# A nanobody meets a DUF2218 domain

The target is a bacterial protein containing a DUF2218 domain, and the sequence here may cover only that domain. The site is mostly a surface of β-strands, where charged side chains lie among valines and aromatic rings.

Target sequence: MPTSTAAVATDRGGRYIKQLCSHFSKKAESVYDESSGHTVFEFGEARMTATDTELRLEVSAADEPLLGRVEYVVADHLERFAARDGLTVEWRRDT

Starting nanobody: QVQLQESGGGLVQPGGSLRLSCAASGTSSSFGLAGWYRQAPGKERELVASITLGGSTLYAESVEGRFTISRDNVKNTLYLQMNSLKPEDTAMYYCRDARDGSWGQGTQVTVSS

Each chain is numbered sequentially, without an antibody numbering scheme. Every structure and outcome here is a computed prediction, and none is a laboratory measurement. Each step mutates the best design so far, called the incumbent, and is compared with it. Mutations carry forward only when the variant becomes the incumbent.

## CDR1, CDR2 and the target's strands

Step 1 combines L33F in CDR1 with L58F in CDR2, and underperforms the starting design in silico. The binder's Leu33 originally lies against target Glu29, Ser30, Val31, His38 and Val40, with a backbone hydrogen bond to Glu29. Binder Leu58 rests on target Gly37, His38 and Arg47. With both phenylalanines, the nanobody cannot be placed reliably, and neither mutation can be blamed separately.

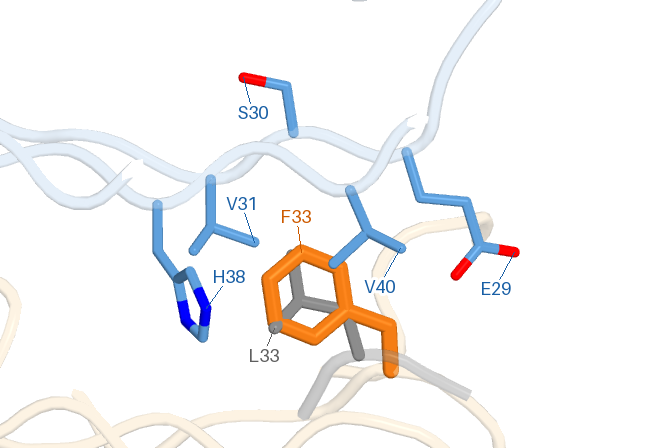
L33F is shown with the old side chain in gray, the new one in orange, and target Glu29, Ser30, Val31, His38 and Val40 in blue. Each close-up shows one of several predicted models, with close polar atoms joined by dashes; a bond that most other predictions lack is treated as absent in the text.

Step 2, S50Y with S56D in CDR2, underperforms by a wide margin. The original serines hydrogen-bond to target His38 and Glu45, respectively, whereas the variant has no dependable pose. Tyrosine may crowd the histidine, and aspartate may repel the similarly charged glutamate.

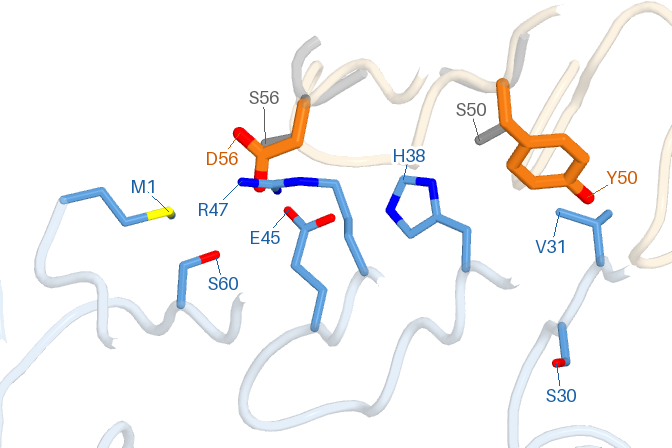
S50Y and S56D are overlaid on the incumbent's pose near target His38, Glu45 and Arg47.

In step 3, T52R in CDR2 greatly underperforms. The binder's compact Thr52 sits against target His38, and with arginine there the predicted docking becomes uncertain. A long, charged side chain probably fits poorly so close to the strands.

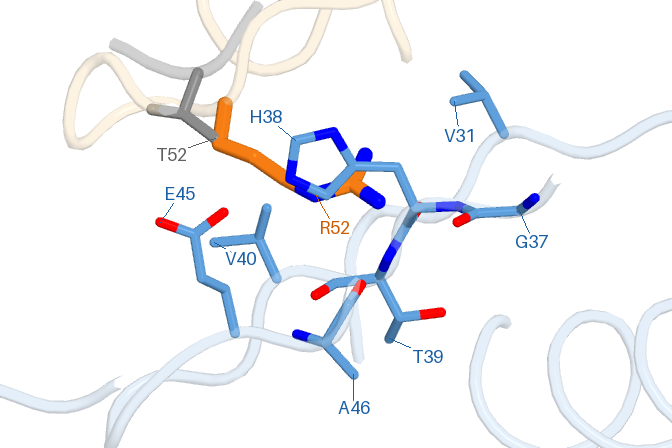
T52R is superimposed on the incumbent's pose beside target His38, Val40 and Glu45.

Step 4 pairs L53S with L58F in CDR2 and also underperforms heavily. Binder Leu53 has no consistent target partner, while Leu58 covers target Gly37, His38 and Arg47. No convincing complex emerges, and the old contacts do not reveal why.

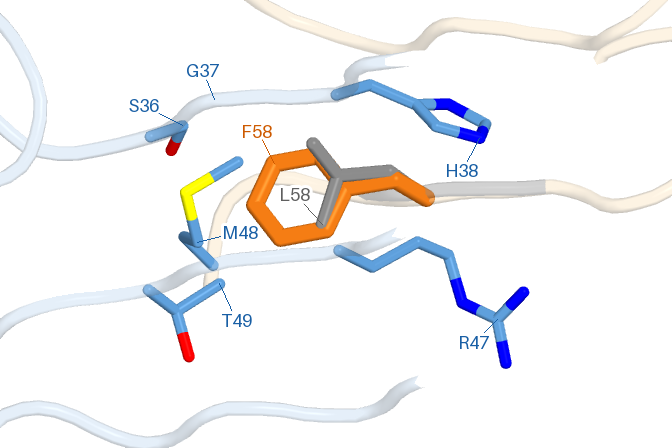
L58F is laid onto the incumbent's pose near target Ser36, His38 and Arg47.

L33R, alone in step 5, underperforms severely in silico. It replaces the CDR1 leucine that touches target Val31 and Val40, leaving no trustworthy pose. Those valines suit a nonpolar neighbor, so the cost of burying a charge is a plausible explanation.

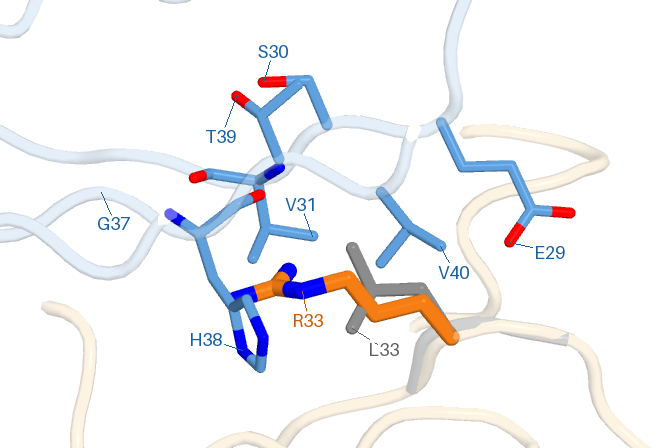
L33R is overlaid on the incumbent's pose among target Glu29, Val31, His38 and Val40.

## CDR2 around target His38 and Arg47

Step 6 makes G54L in CDR2, which outperforms the starting design in silico and is carried forward. Neither glycine nor leucine here contacts the target steadily. The gains lie elsewhere: binder framework Tyr37 hydrogen-bonds to the backbone of target Tyr32, framework Leu47 leans on that same target residue, and binder Ser50 settles against target His38. Leucine allows fewer backbone conformations than glycine, so it may act indirectly by shaping the loop.

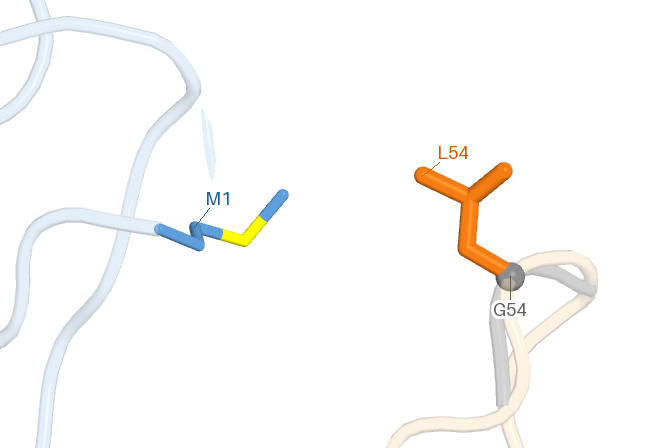
G54L is shown with target Met1.

Step 7 tries S50N with S56Y, and the pair greatly underperforms the new incumbent. Before the change, binder Ser50 hydrogen-bonds to target His38, and binder Ser56 now bonds to both target Glu45 and Arg47. Afterward the arrangement is unresolved. Asparagine and tyrosine can form hydrogen bonds, but their polar groups may reach too far for these partners.

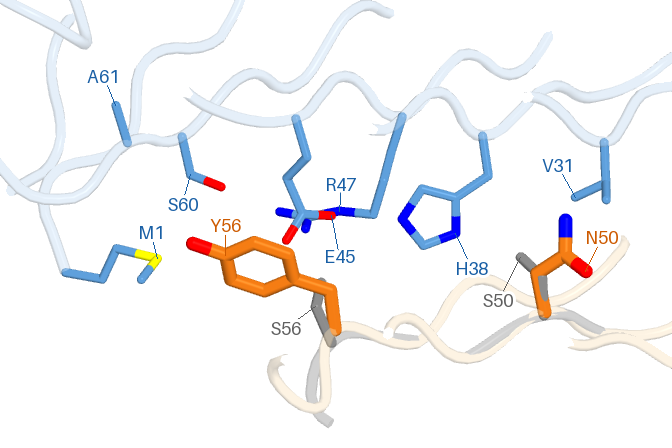
S50N and S56Y are superimposed on the incumbent's pose near target His38, Glu45 and Arg47.

With S50G and T57Y, step 8 also underperforms by a large margin. Glycine removes the hydroxyl facing target His38, while tyrosine enlarges a CDR2 residue that only grazes target His38 and Arg47. Either could account for the lack of a reliable pose.

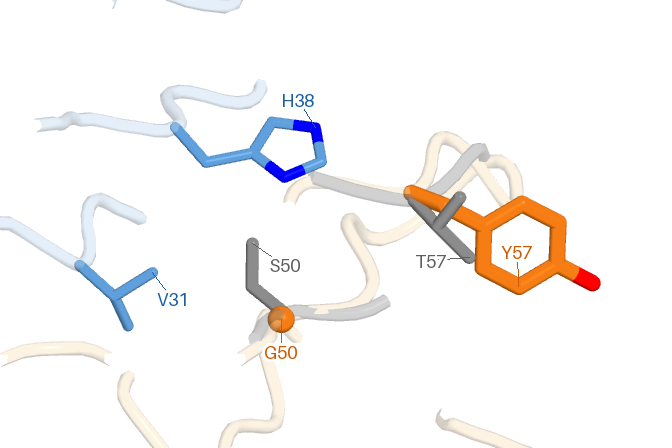
S50G and T57Y are laid onto the incumbent's pose with target Val31 and His38.

Step 9 isolates S50G, which still underperforms heavily. Removing the serine side chain is enough to make the docking uncertain. Its hydrogen bond and close fit with target His38 probably matter, although glycine could also loosen the backbone. The effect of T57Y alone remains unknown.

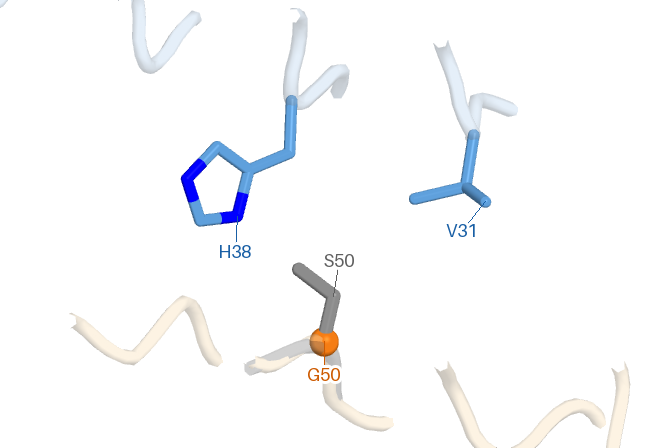
S50G is overlaid on the incumbent's pose beside target Val31 and His38.

T57S, in step 10, roughly matches the incumbent in silico and is not kept. Where threonine brushes target His38 and Arg47, the serine variant has a backbone hydrogen bond to Arg47. Such a bond does not require threonine's methyl group, which seems to contribute little here.

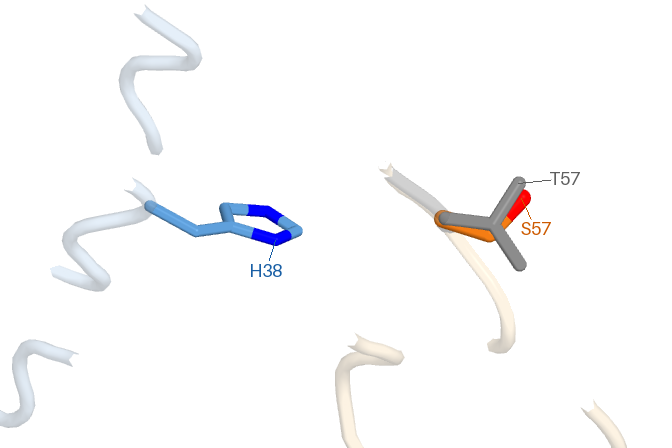
T57S is shown near target His38.

## CDR2 and CDR3 across the site

Step 11 joins T52I in CDR2 with R99Y in CDR3 and underperforms sharply. In the incumbent, binder Thr52 touches target His38 and Val40, and binder Arg99 forms a salt bridge with target Glu29. The variant gives up a hydroxyl and a positive charge and cannot be placed with confidence. Either loss might be responsible.

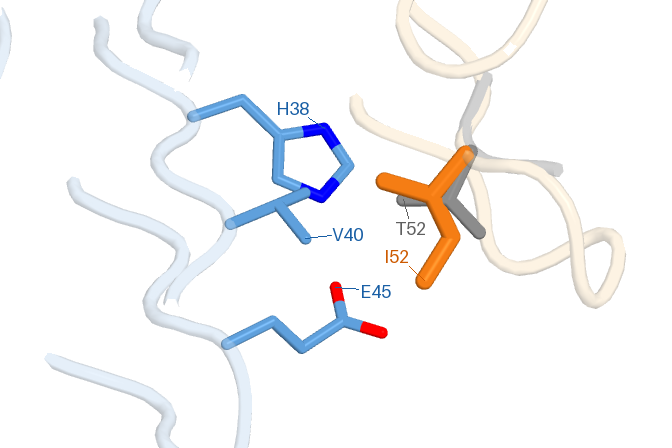
T52I is superimposed on the incumbent's pose near target His38, Val40 and Glu45.

In step 12, the CDR3 mutation A98L greatly underperforms. Binder Ala98 fits against target Glu29, but the leucine variant finds no dependable pose. Where a methyl group already reaches the target, there may be no room for a larger, branched side chain.

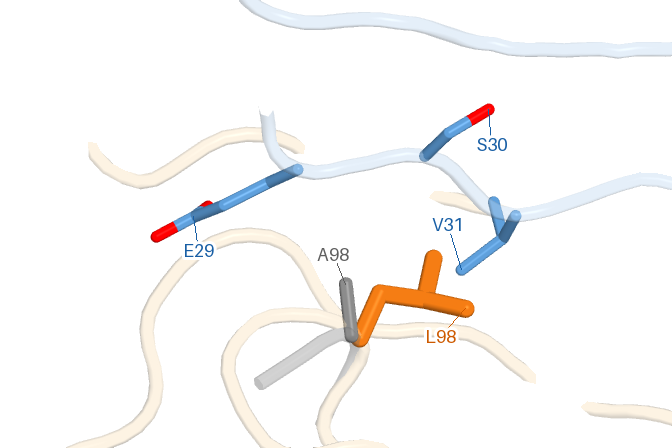
A98L is laid onto the incumbent's pose beside target Glu29, Ser30 and Val31.

Step 13 combines L53R with L58F, outperforms in silico, and gives the new incumbent. Binder Phe58 keeps leucine's contacts with target His38 and Arg47 and extends to Ser36. A flat aromatic ring generally suits histidine and arginine neighbors. Binder Arg53, like the leucine before it, has no steady partner at this stage. Elsewhere, binder Glu61 gains a salt bridge to target Arg56, while binder Ser50 and Thr52 lose their packing against target His38, and binder Arg99 loses its bridge to target Glu29.

L58F also appears in steps 1 and 4, with different companions and without G54L. Since neither it nor L53R is tested alone, the credit belongs to the pair.

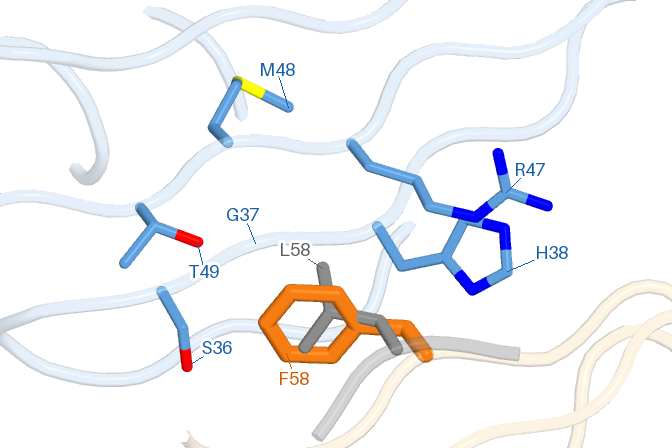
L58F is shown with target Ser36, His38, Arg47 and their neighbors.

Step 14, D100T in CDR3, performs about level with the incumbent and is set aside. Neither aspartate nor threonine here holds a contact with the target. Binder Arg99 stops resting on target Glu29, at no evident cost.

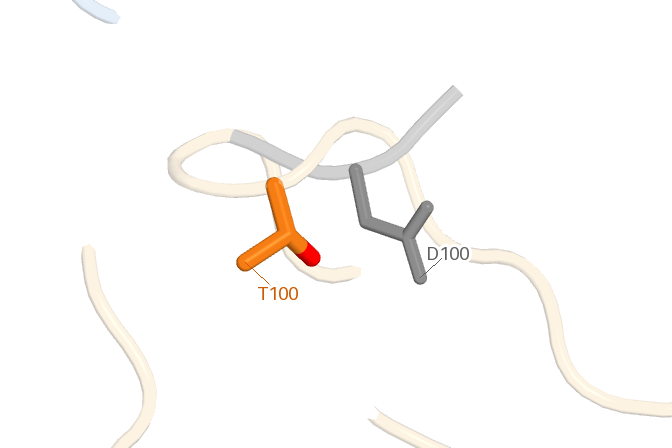
D100T is shown with no target residue close enough to draw.

S56Q underperforms in silico in step 15. Binder Ser56 hydrogen-bonds to target Glu45 and Arg47. Glutamine keeps the Glu45 bond and lies against target Met1 and Glu45, but gives up the bond to Arg47. The salt bridge from binder Glu61 to target Arg56 also disappears. Serine's short reach seems better suited to engaging both of its partners.

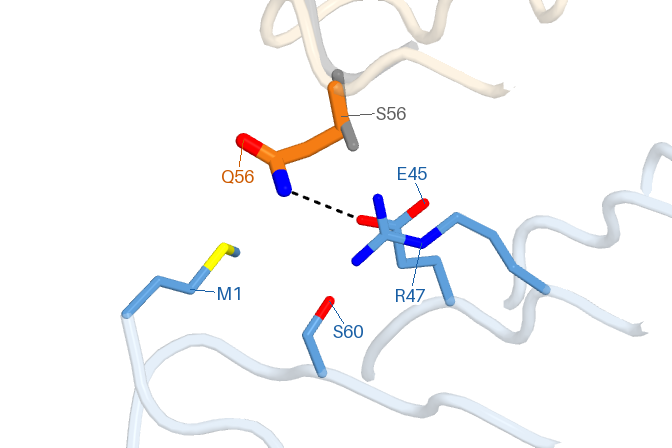
S56Q is shown among target Met1, Glu45, Arg47 and Ser60.

Step 16 brings S50A together with F58H and underperforms by a wide margin. Alanine cannot make serine's hydrogen bond to target His38, and histidine offers a smaller, more polar ring than phenylalanine to target Ser36, His38 and Arg47. No reliable complex is predicted. The missing hydroxyl recalls step 9, though F58H may contribute too.

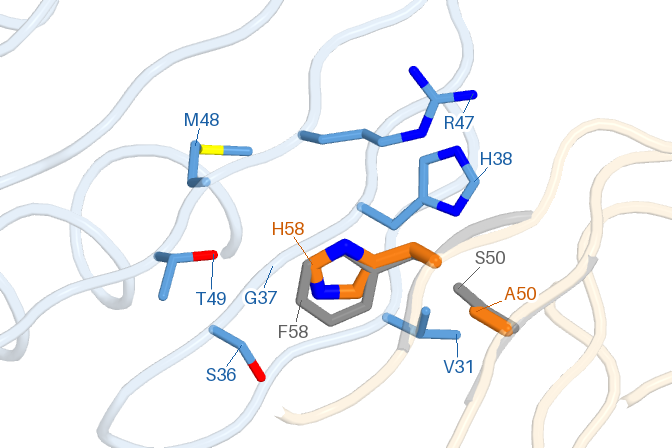
S50A and F58H are overlaid on the incumbent's pose near target Val31, Ser36, His38 and Arg47.

Step 17 pairs D100T with G101K in CDR3 and outperforms the incumbent in silico, so both are kept. Neither original residue has a steady target contact. Binder Thr100 still has none, and Lys101 only skims target Ser25, in a helix. Meanwhile, binder framework Tyr37 gains packing against target Val31 and Tyr32. Because D100T alone makes little difference, the gain points to G101K, by itself or together with D100T. Replacing the glycine may reshape CDR3 and help the framework settle against the target.

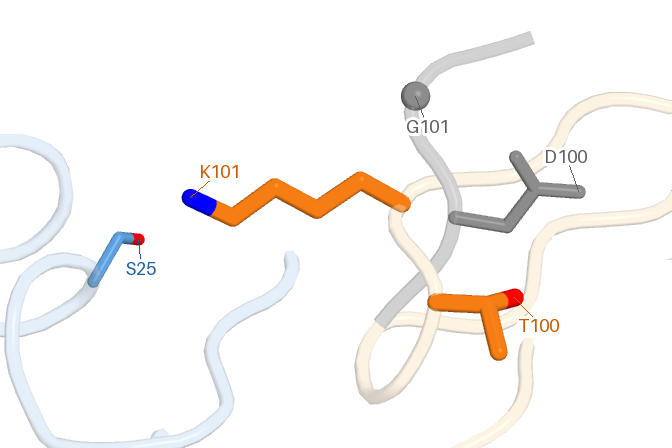
D100T and G101K are shown with target Ser25.

## The whole interface

The best design overall comes from step 17 and carries L53R, G54L, L58F, D100T and G101K. It far outperforms the starting nanobody in silico, and its interface is confidently predicted. In this model, binder Arg53 also forms a salt bridge with target Glu29.

Final nanobody: QVQLQESGGGLVQPGGSLRLSCAASGTSSSFGLAGWYRQAPGKERELVASITRLGSTFYAESVEGRFTISRDNVKNTLYLQMNSLKPEDTAMYYCRDARTKSWGQGTQVTVSS

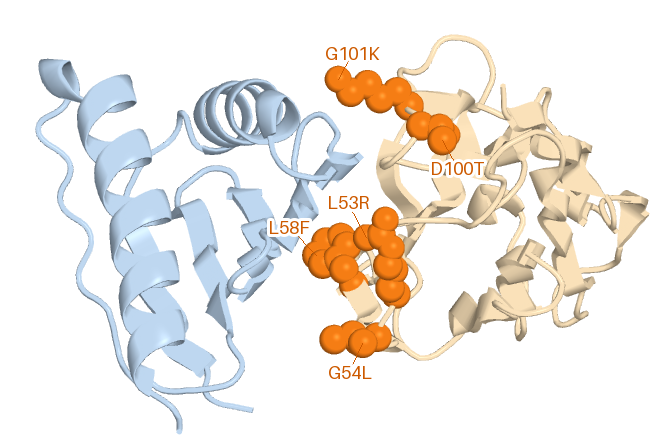
The final complex shows the target in pale blue and the binder in pale orange, with side chains that differ from the start as orange spheres.

The predictions favor a binder that covers these strands with nonpolar side chains and short polar ones. Binder Leu33 suits target Val31 and Val40, and Phe58, accompanied by Arg53, suits the surface around target His38 and Arg47. Small hydroxyl-bearing residues are favored at binder positions 50, 52 and 56, facing target His38, Val40 and the Glu45–Arg47 pair, respectively. Binder position 57 accepts threonine or serine, and position 98 favors alanine beside target Glu29. The binder's framework Tyr37 and Leu47 engage the target stretch from Val31 to Asp33, although neither is tested by mutation.

The predictions disfavor arginine at binder positions 33 and 52, removal of the Ser50 hydroxyl, and added bulk at 56 or 98. They favor keeping those close contacts and varying loop positions with little direct contact, such as 53, 54 and 101, where a change may improve how the rest of the nanobody sits.